# Changes to a nanobody against an Emiliania huxleyi J domain-containing protein

The starting design was a nanobody that set its three binding loops against a J domain-containing protein from Emiliania huxleyi. Every outcome here was computed from predicted structures, and nothing was measured.

Target sequence: MNPTNAAQALLKSLDDLIEFRPGTKWAKAVERILEASDHYAVLGLTPEAVSADPSAPKQKYKRLALEVHPDKNKAGGAEAAFKKLNEAHETLSDSKKRREYD

Starting nanobody: QVQLQESGGGLVQAGDSLRLSCTTSGSDIFILKMGWFRQAPGEEREFGASIWADGDTNYADSVKGRFTISRDNAKNTVYLQMNSLKAEDTAVYYCAAGAAGSTYKGTRFDYWGQGTQVTVSS

The predicted pose of the binder on its target:
Amino acid sequence: MNPTNAAQALLKSLDDLIEFRPGTKWAKAVERILEASDHYAVLGLTPEAVSADPSAPKQKYKRLALEVHPDKNKAGGAEAAFKKLNEAHETLSDSKKRREYD
Amino acid sequence: QVQLQESGGGLVQAGDSLRLSCTTSGSDIFILKMGWFRQAPGEEREFGASIWADGDTNYADSVKGRFTISRDNAKNTVYLQMNSLKAEDTAVYYCAAGAAGSTYKGTRFDYWGQGTQVTVSS
Repeated sequence: MNPTNAAQALLKSLDDLIEFRPGTKWAKAVERILEASDHYAVLGLTPEAVSADPSAPKQKYKRLALEVHPDKNKAGGAEAAFKKLNEAHETLSDSKKRREYD
Repeated sequence: QVQLQESGGGLVQAGDSLRLSCTTSGSDIFILKMGWFRQAPGEEREFGASIWADGDTNYADSVKGRFTISRDNAKNTVYLQMNSLKAEDTAVYYCAAGAAGSTYKGTRFDYWGQGTQVTVSS
């Protein structure tokens, strides 16, 4: 890596520290998912909403995955939130797994 | 699973423009990110540009300002508009895609096209 690339990498790291600090929308998205008590809360859905629209878990997952993906969201806990999100999506998008969970 | 097909490569003169296309097919998997890489003969494959499903873009410094990545969600197609081409842009250009739900490597590119040749003559 030449000196210009190293300087640019450092500036990127400093920007990440500011952009992803506690209280930002990025950090809040991670905190909400980590604090969610069940798969429905993770996706921001109710059992009734999923019954009415079985595609709702996938639709929520698409948006939420972009919010907490660890390569996009550098806030602390992003990897754990993303794993929790994946579990919620996997469970609630499969009718058999959903019945077992409920 | 996901198949990627590049098109639009060819031979052009320095200063010309060229648009590459990449279409995904056969996907049951939600694609979070797409990108373009390039590889000149004898060189390592290098990042060119990427675009997230929400439209966020990233560019390598060597192409910033000259290349524009965009996507058509309805067609599952990503484009690379290449303007002000230089001889050093000569390379095989590869389309790549990263899927959701994988490990941290799922933020990397899991699927790759076969490549399309771009040759820029002086």

Residues are numbered sequentially along each chain, not by an antibody scheme. In CDR1, Phe30 and Leu32 rested on the helical target residues Lys62 and Leu66, respectively. In CDR2, Ala53 also met Leu66, while Trp52 lay against His69, Asp71 and Lys72 in a target loop. Binder Asp54 and Asp56 both formed salt bridges with that lysine. In CDR3, Ala100 touched target Tyr61, the Gly101 backbone hydrogen-bonded to the same tyrosine, and Thr107 hydrogen-bonded to target Asp71. This design was the first reference, meaning the best so far, from which each candidate was made and against which it was judged.

Candidate 1. With Leu32→Ala in CDR1, the modelled interface improved. Alanine only grazed target Leu66, where leucine had packed, but binder Phe30 and Trp52 both gained contact with that residue. The smaller side chain may have let these rings settle closer. This candidate became the reference.

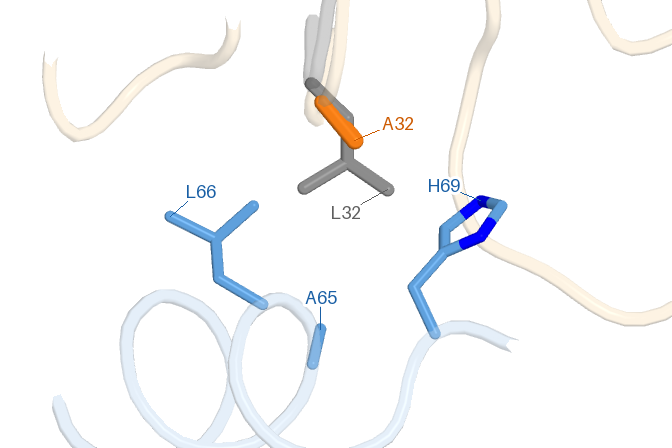
Leu32→Ala near target Ala65, Leu66 and His69, with the old side chain gray, the new one orange and target residues blue. Dashes in these pictures mark polar contacts in a single prediction; the text counts only contacts that most of the models share.

Candidate 2. Ser102→Trp in CDR3 made the modelled interface deteriorate. Serine had brushed target Asn86 and Glu90, whereas tryptophan brushed only Asn86, apparently adding bulk without useful packing. The reference stood.

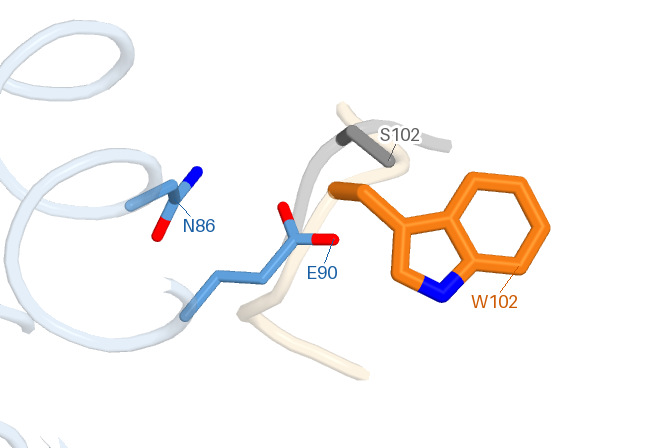
Ser102→Trp beside target Asn86 and Glu90.

Candidate 3. After Phe30→Tyr, the modelled interface deteriorated, so phenylalanine stayed. The old ring had lain on target Lys62 and Leu66, while the new one met Tyr61, Lys62 and Ala65 and hydrogen-bonded to the Lys62 backbone. These gains may have been outweighed by leaving Leu66 and by losing a hydrogen bond between the binder's Asp28 backbone and target Lys58.

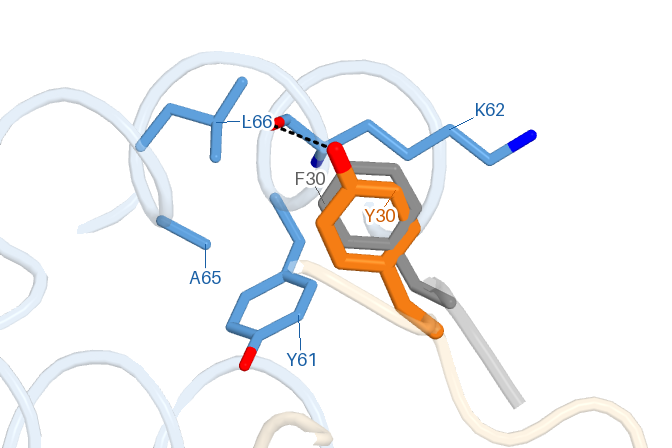
Phe30→Tyr with target Tyr61, Lys62, Ala65 and Leu66.

Candidate 4. Ala32→Leu + Trp52→Phe + Arg108→Glu caused the modelled interface to deteriorate and was not kept. The nanobody shifted, bringing Leu32 against target Ala65, Leu66, His69 and Phe82, and binder Tyr104 against target Glu79. Phe52 kept the tryptophan's partners, but Phe30 left target Leu66, and position 108 in CDR3 lost its faint contact with target Asp71. No single change could be blamed.

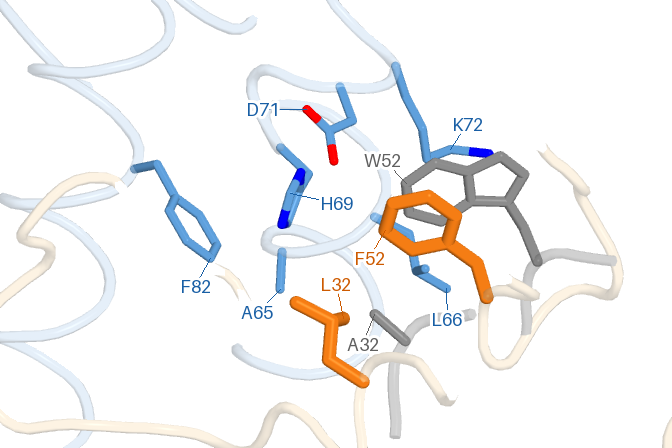
Trp52→Phe and Ala32→Leu among target Ala65, Leu66, His69, Asp71, Lys72 and Phe82.

Candidate 5. With Asp56→Asn in CDR2, the modelled interface deteriorated sharply. The aspartate had formed a salt bridge with target Lys72, and the variant could not be placed reliably. Asparagine is similar in size but neutral, which suggested that the charge mattered. Asp56 was retained.

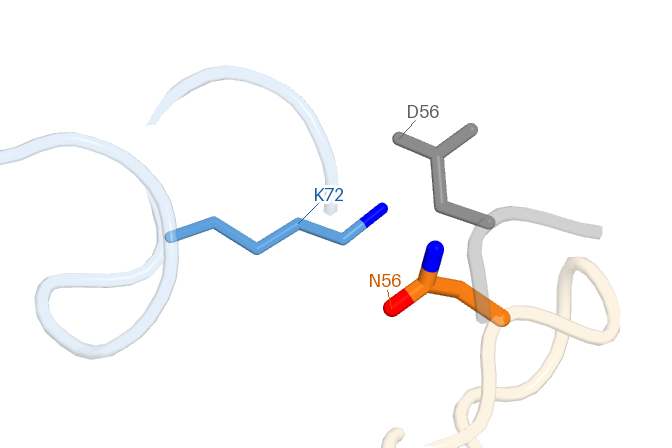
Asp56→Asn beside target Lys72.

Candidate 6. Asp28→Pro + Ser102→Ile + Tyr104→Lys brought a large deterioration in the modelled interface and was discarded. No dependable binding arrangement emerged. In the reference, the Asp28 backbone bonded to target Lys58, Ser102 made only glancing contacts, and Tyr104 lay on target His69 while hydrogen-bonding to Asp71. Losing that ring or constraining CDR1 with proline could each have hurt, but their effects were not separated.

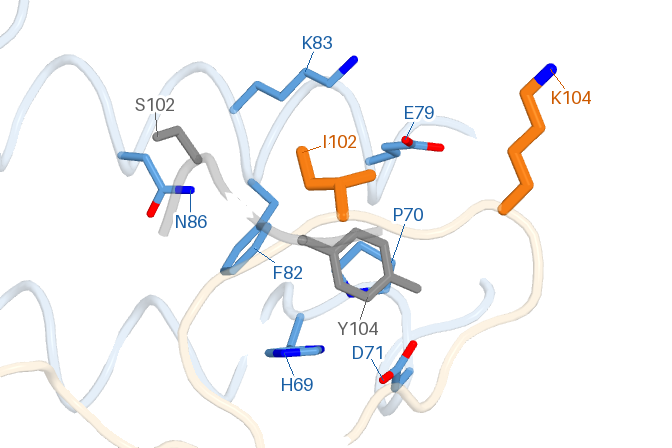
Ser102→Ile and Tyr104→Lys laid onto the reference pose, near target His69, Asp71, Glu79, Phe82 and Asn86.

Candidate 7. Lys33→Asp reversed a charge in CDR1, and the modelled interface deteriorated greatly. Although lysine had only skimmed target Asp71, its replacement left the nanobody's position uncertain. Repulsion between the two aspartates was a plausible cause, and the lysine stayed.

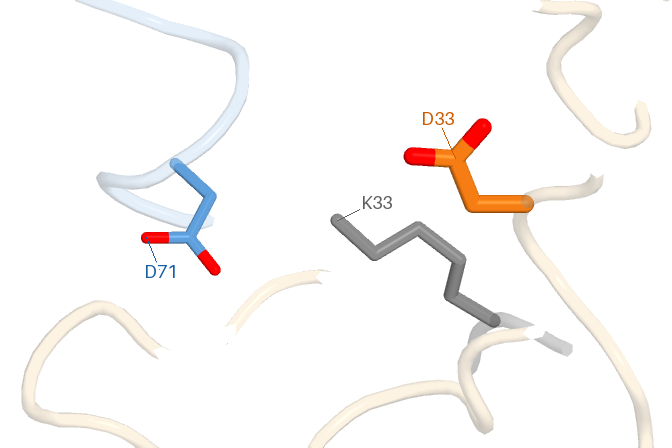
Lys33→Asp beside target Asp71.

Candidate 8. Under Ala32→Leu + Trp52→Phe + Ser102→Gly, the modelled interface deteriorated. Leu32 reached target His69 and Phe82, Phe52 kept the same partners as tryptophan, and Gly102 lightly touched target Asn86. As in candidate 4, binder Phe30 lost target Leu66, perhaps through crowding by the restored leucine. None of these changes was adopted.

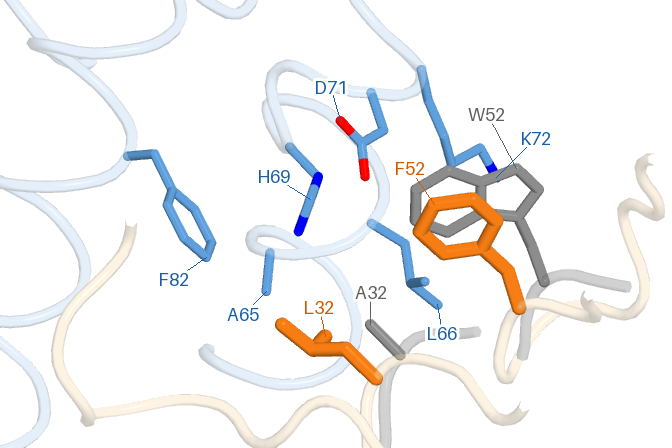
Trp52→Phe and Ala32→Leu with target Leu66, His69, Asp71, Lys72 and Phe82.

Candidate 9. Trp52→Phe on its own made the modelled interface deteriorate. The smaller ring still covered target His69, Asp71 and Lys72 but no longer reached Leu66. New contacts from Phe30 to target Ala65 and from the Gly101 backbone to target Tyr61 did not compensate. Tryptophan was kept, its broader ring probably spanning the helix and loop more fully.

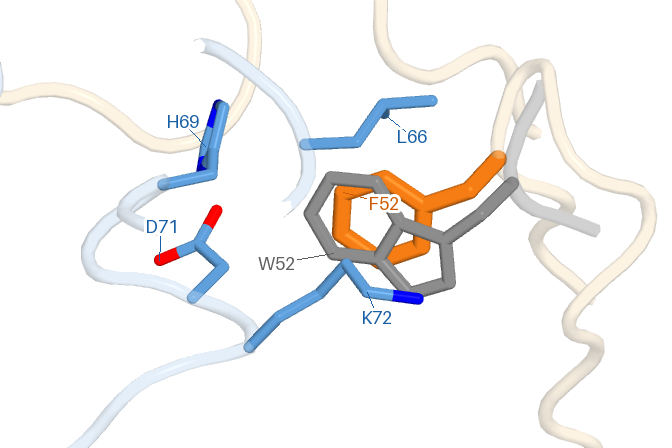
Trp52→Phe against target Leu66, His69, Asp71 and Lys72.

Candidate 10. When Ala32→Ser + Trp52→Tyr + Tyr104→His was tried, the modelled interface deteriorated severely, leaving the reference in place. The prediction gave no trustworthy placement from which to read new contacts. Together, the changes put a polar group near target Leu66 and shrank two aromatic side chains beside target His69, any of which might have disturbed packing.

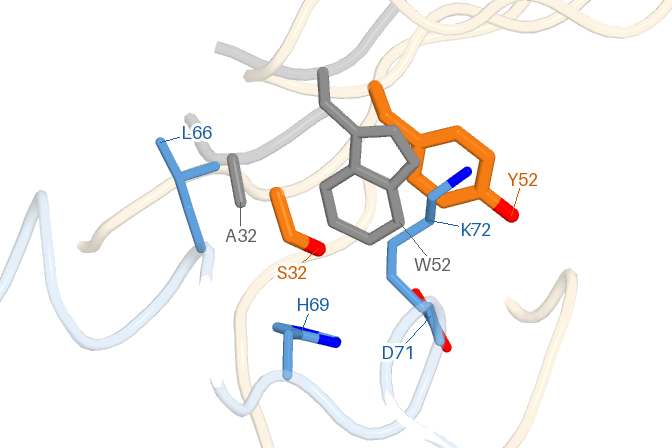
Trp52→Tyr and Ala32→Ser near target Leu66, His69, Asp71 and Lys72.

Candidate 11. Asp54→Thr in CDR2 led to a steep deterioration of the modelled interface and was dropped. Aspartate had touched target Leu66 and paired with Lys72, while the variant found no convincing position. Neutral threonine cannot form that salt bridge, which likely contributed.

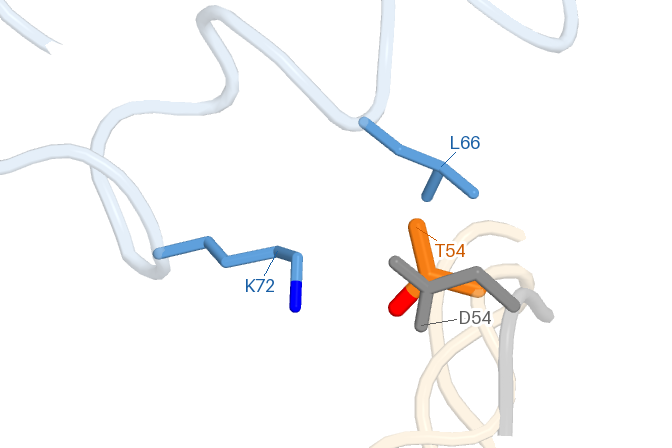
Asp54→Thr laid onto the reference pose, with target Leu66 and Lys72.

Candidate 12. With Ser102→Trp + Gly106→Pro + Thr107→Asn, all in CDR3, the modelled interface improved. Neither Gly106 nor Thr107 had held a consistent contact in the reference. Now Pro106 grazed target Asp71 and Asn107 made a backbone hydrogen bond to it, while Trp102 only brushed target Asn86. Since Ser102→Trp alone had been unfavorable, the benefit probably depended on one or both of the other changes, perhaps through proline stiffening the loop. All three were carried forward.

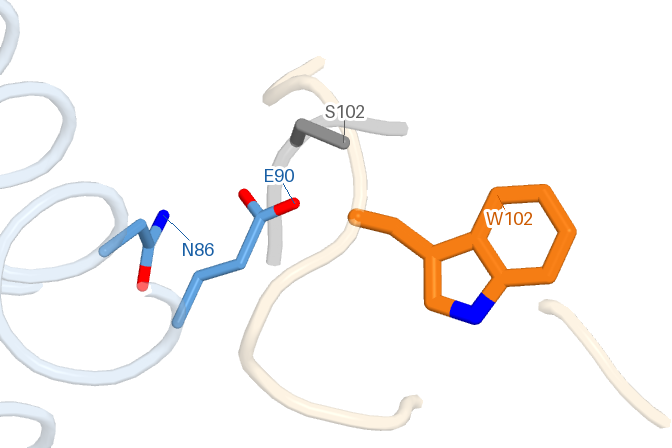
Ser102→Trp near target Asn86 and Glu90.

Candidate 13. Ala32→Ile improved the modelled interface greatly and entered the reference. Where alanine had scarcely reached target Leu66, isoleucine packed against both Ala65 and Leu66. Binder Phe30 lost Leu66 here too, so that loss alone could not account for the earlier setbacks. Leucine is the same size yet had fared worse than alanine, suggesting that isoleucine's branching near the backbone suited this helix, although the two were tried with different CDR3 sequences.

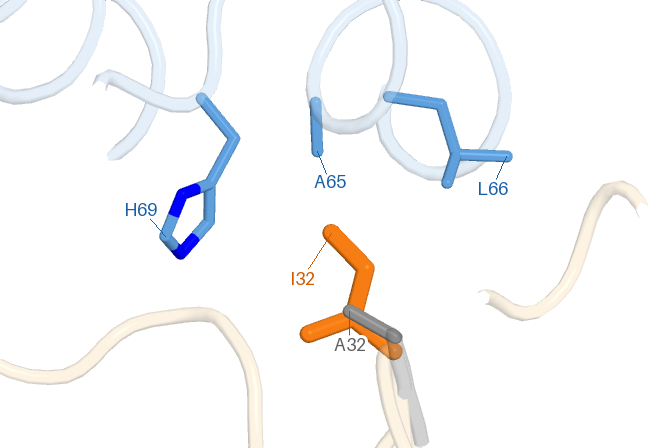
Ala32→Ile with target Ala65, Leu66 and His69.

Candidate 14. Following Asp28→Gly + Trp52→Phe + Gly101→Arg, the modelled interface deteriorated sharply, and the reference held. The variant had no reliable fit. Previously, Asp28 had formed a salt bridge with target Lys58, Trp52 had spanned target Leu66 and the adjoining loop, and the Gly101 backbone had bonded to target Tyr61. Lost charge, a smaller ring and new bulk may all have played a part.

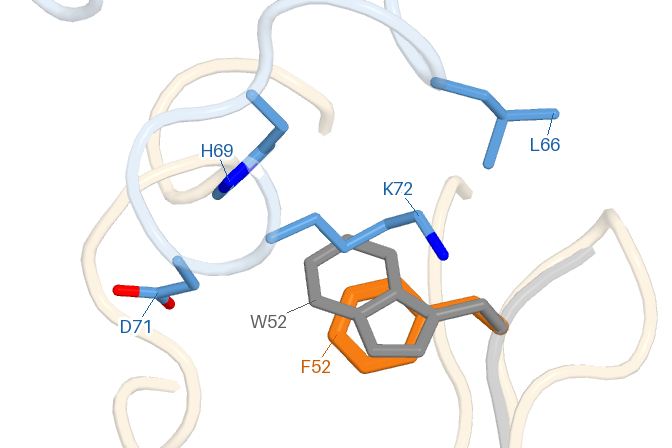
Trp52→Phe laid onto the reference pose, with target Leu66, His69, Asp71 and Lys72.

Candidate 15. Phe30→Leu + Ala53→Gln + Arg108→Leu made the modelled interface deteriorate greatly and was set aside. Phe30 had rested on target Tyr61 and Lys62, Ala53 had met target Leu66, and Arg108 had grazed target Asp71. The new complex was too uncertain for its contacts to explain the result.

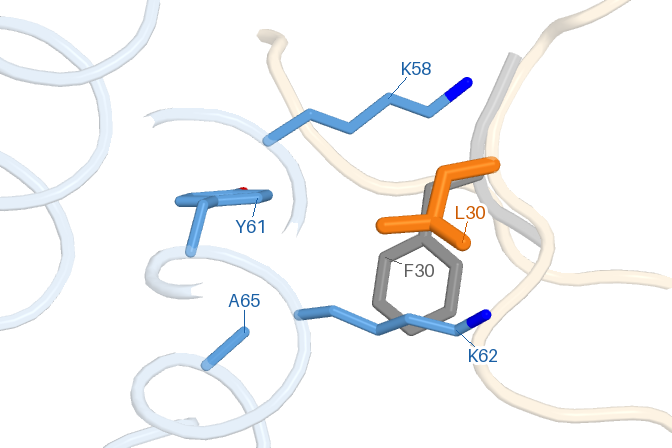
Phe30→Leu near target Lys58, Tyr61, Lys62 and Ala65.

Candidate 16. With Asp54→Lys, the modelled interface deteriorated severely, so aspartate remained. The change put a positive charge where target Lys72 had found an acidic partner, and no credible placement emerged. Together with Asp54→Thr, this pointed to a need for negative charge here.

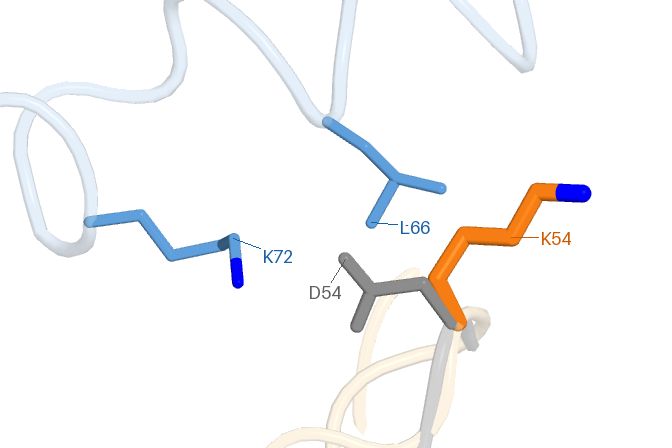
Asp54→Lys laid onto the reference pose, beside target Leu66 and Lys72.

The best design overall was candidate 13, which differed from the start by Leu32→Ile + Ser102→Trp + Gly106→Pro + Thr107→Asn. Its modelled interface was greatly improved over the starting one and was predicted with confidence.

Final nanobody: QVQLQESGGGLVQAGDSLRLSCTTSGSDIFIIKMGWFRQAPGEEREFGASIWADGDTNYADSVKGRFTISRDNAKNTVYLQMNSLKAEDTAVYYCAAGAAGWTYKPNRFDYWGQGTQVTVSS

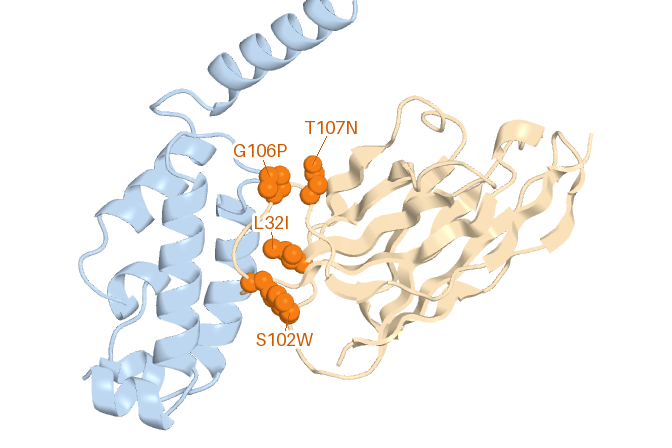
The whole final complex, with the target pale blue, the binder pale orange and side chains that differ from the start as orange spheres.

Along the target helix, the predictions favored hydrophobic binder side chains of particular shapes: Ile32 against Ala65 and Leu66, and Phe30 against Tyr61 and Lys62. Small binder residues sat alongside, with Ala53 at target Leu66, and Ala100 and Gly101 at target Tyr61. At the target loop they favored large aromatics, most clearly Trp52. Binder Tyr104 covered target His69, Pro70, Asp71, Glu79 and Phe82, though it was never changed alone.

The predictions also favored complementary charges, with Asp54 and Asp56 at target Lys72 and Lys33 at target Asp71. All three formed salt bridges in the final model, joined by one from Asp28 to target Lys58 and by the Asn107 backbone hydrogen bond to target Asp71. They disfavored removing either acid beside target Lys72, making binder position 33 acidic, shrinking Trp52, adding a hydroxyl to Phe30, or placing tryptophan at 102 without the accompanying CDR3 changes.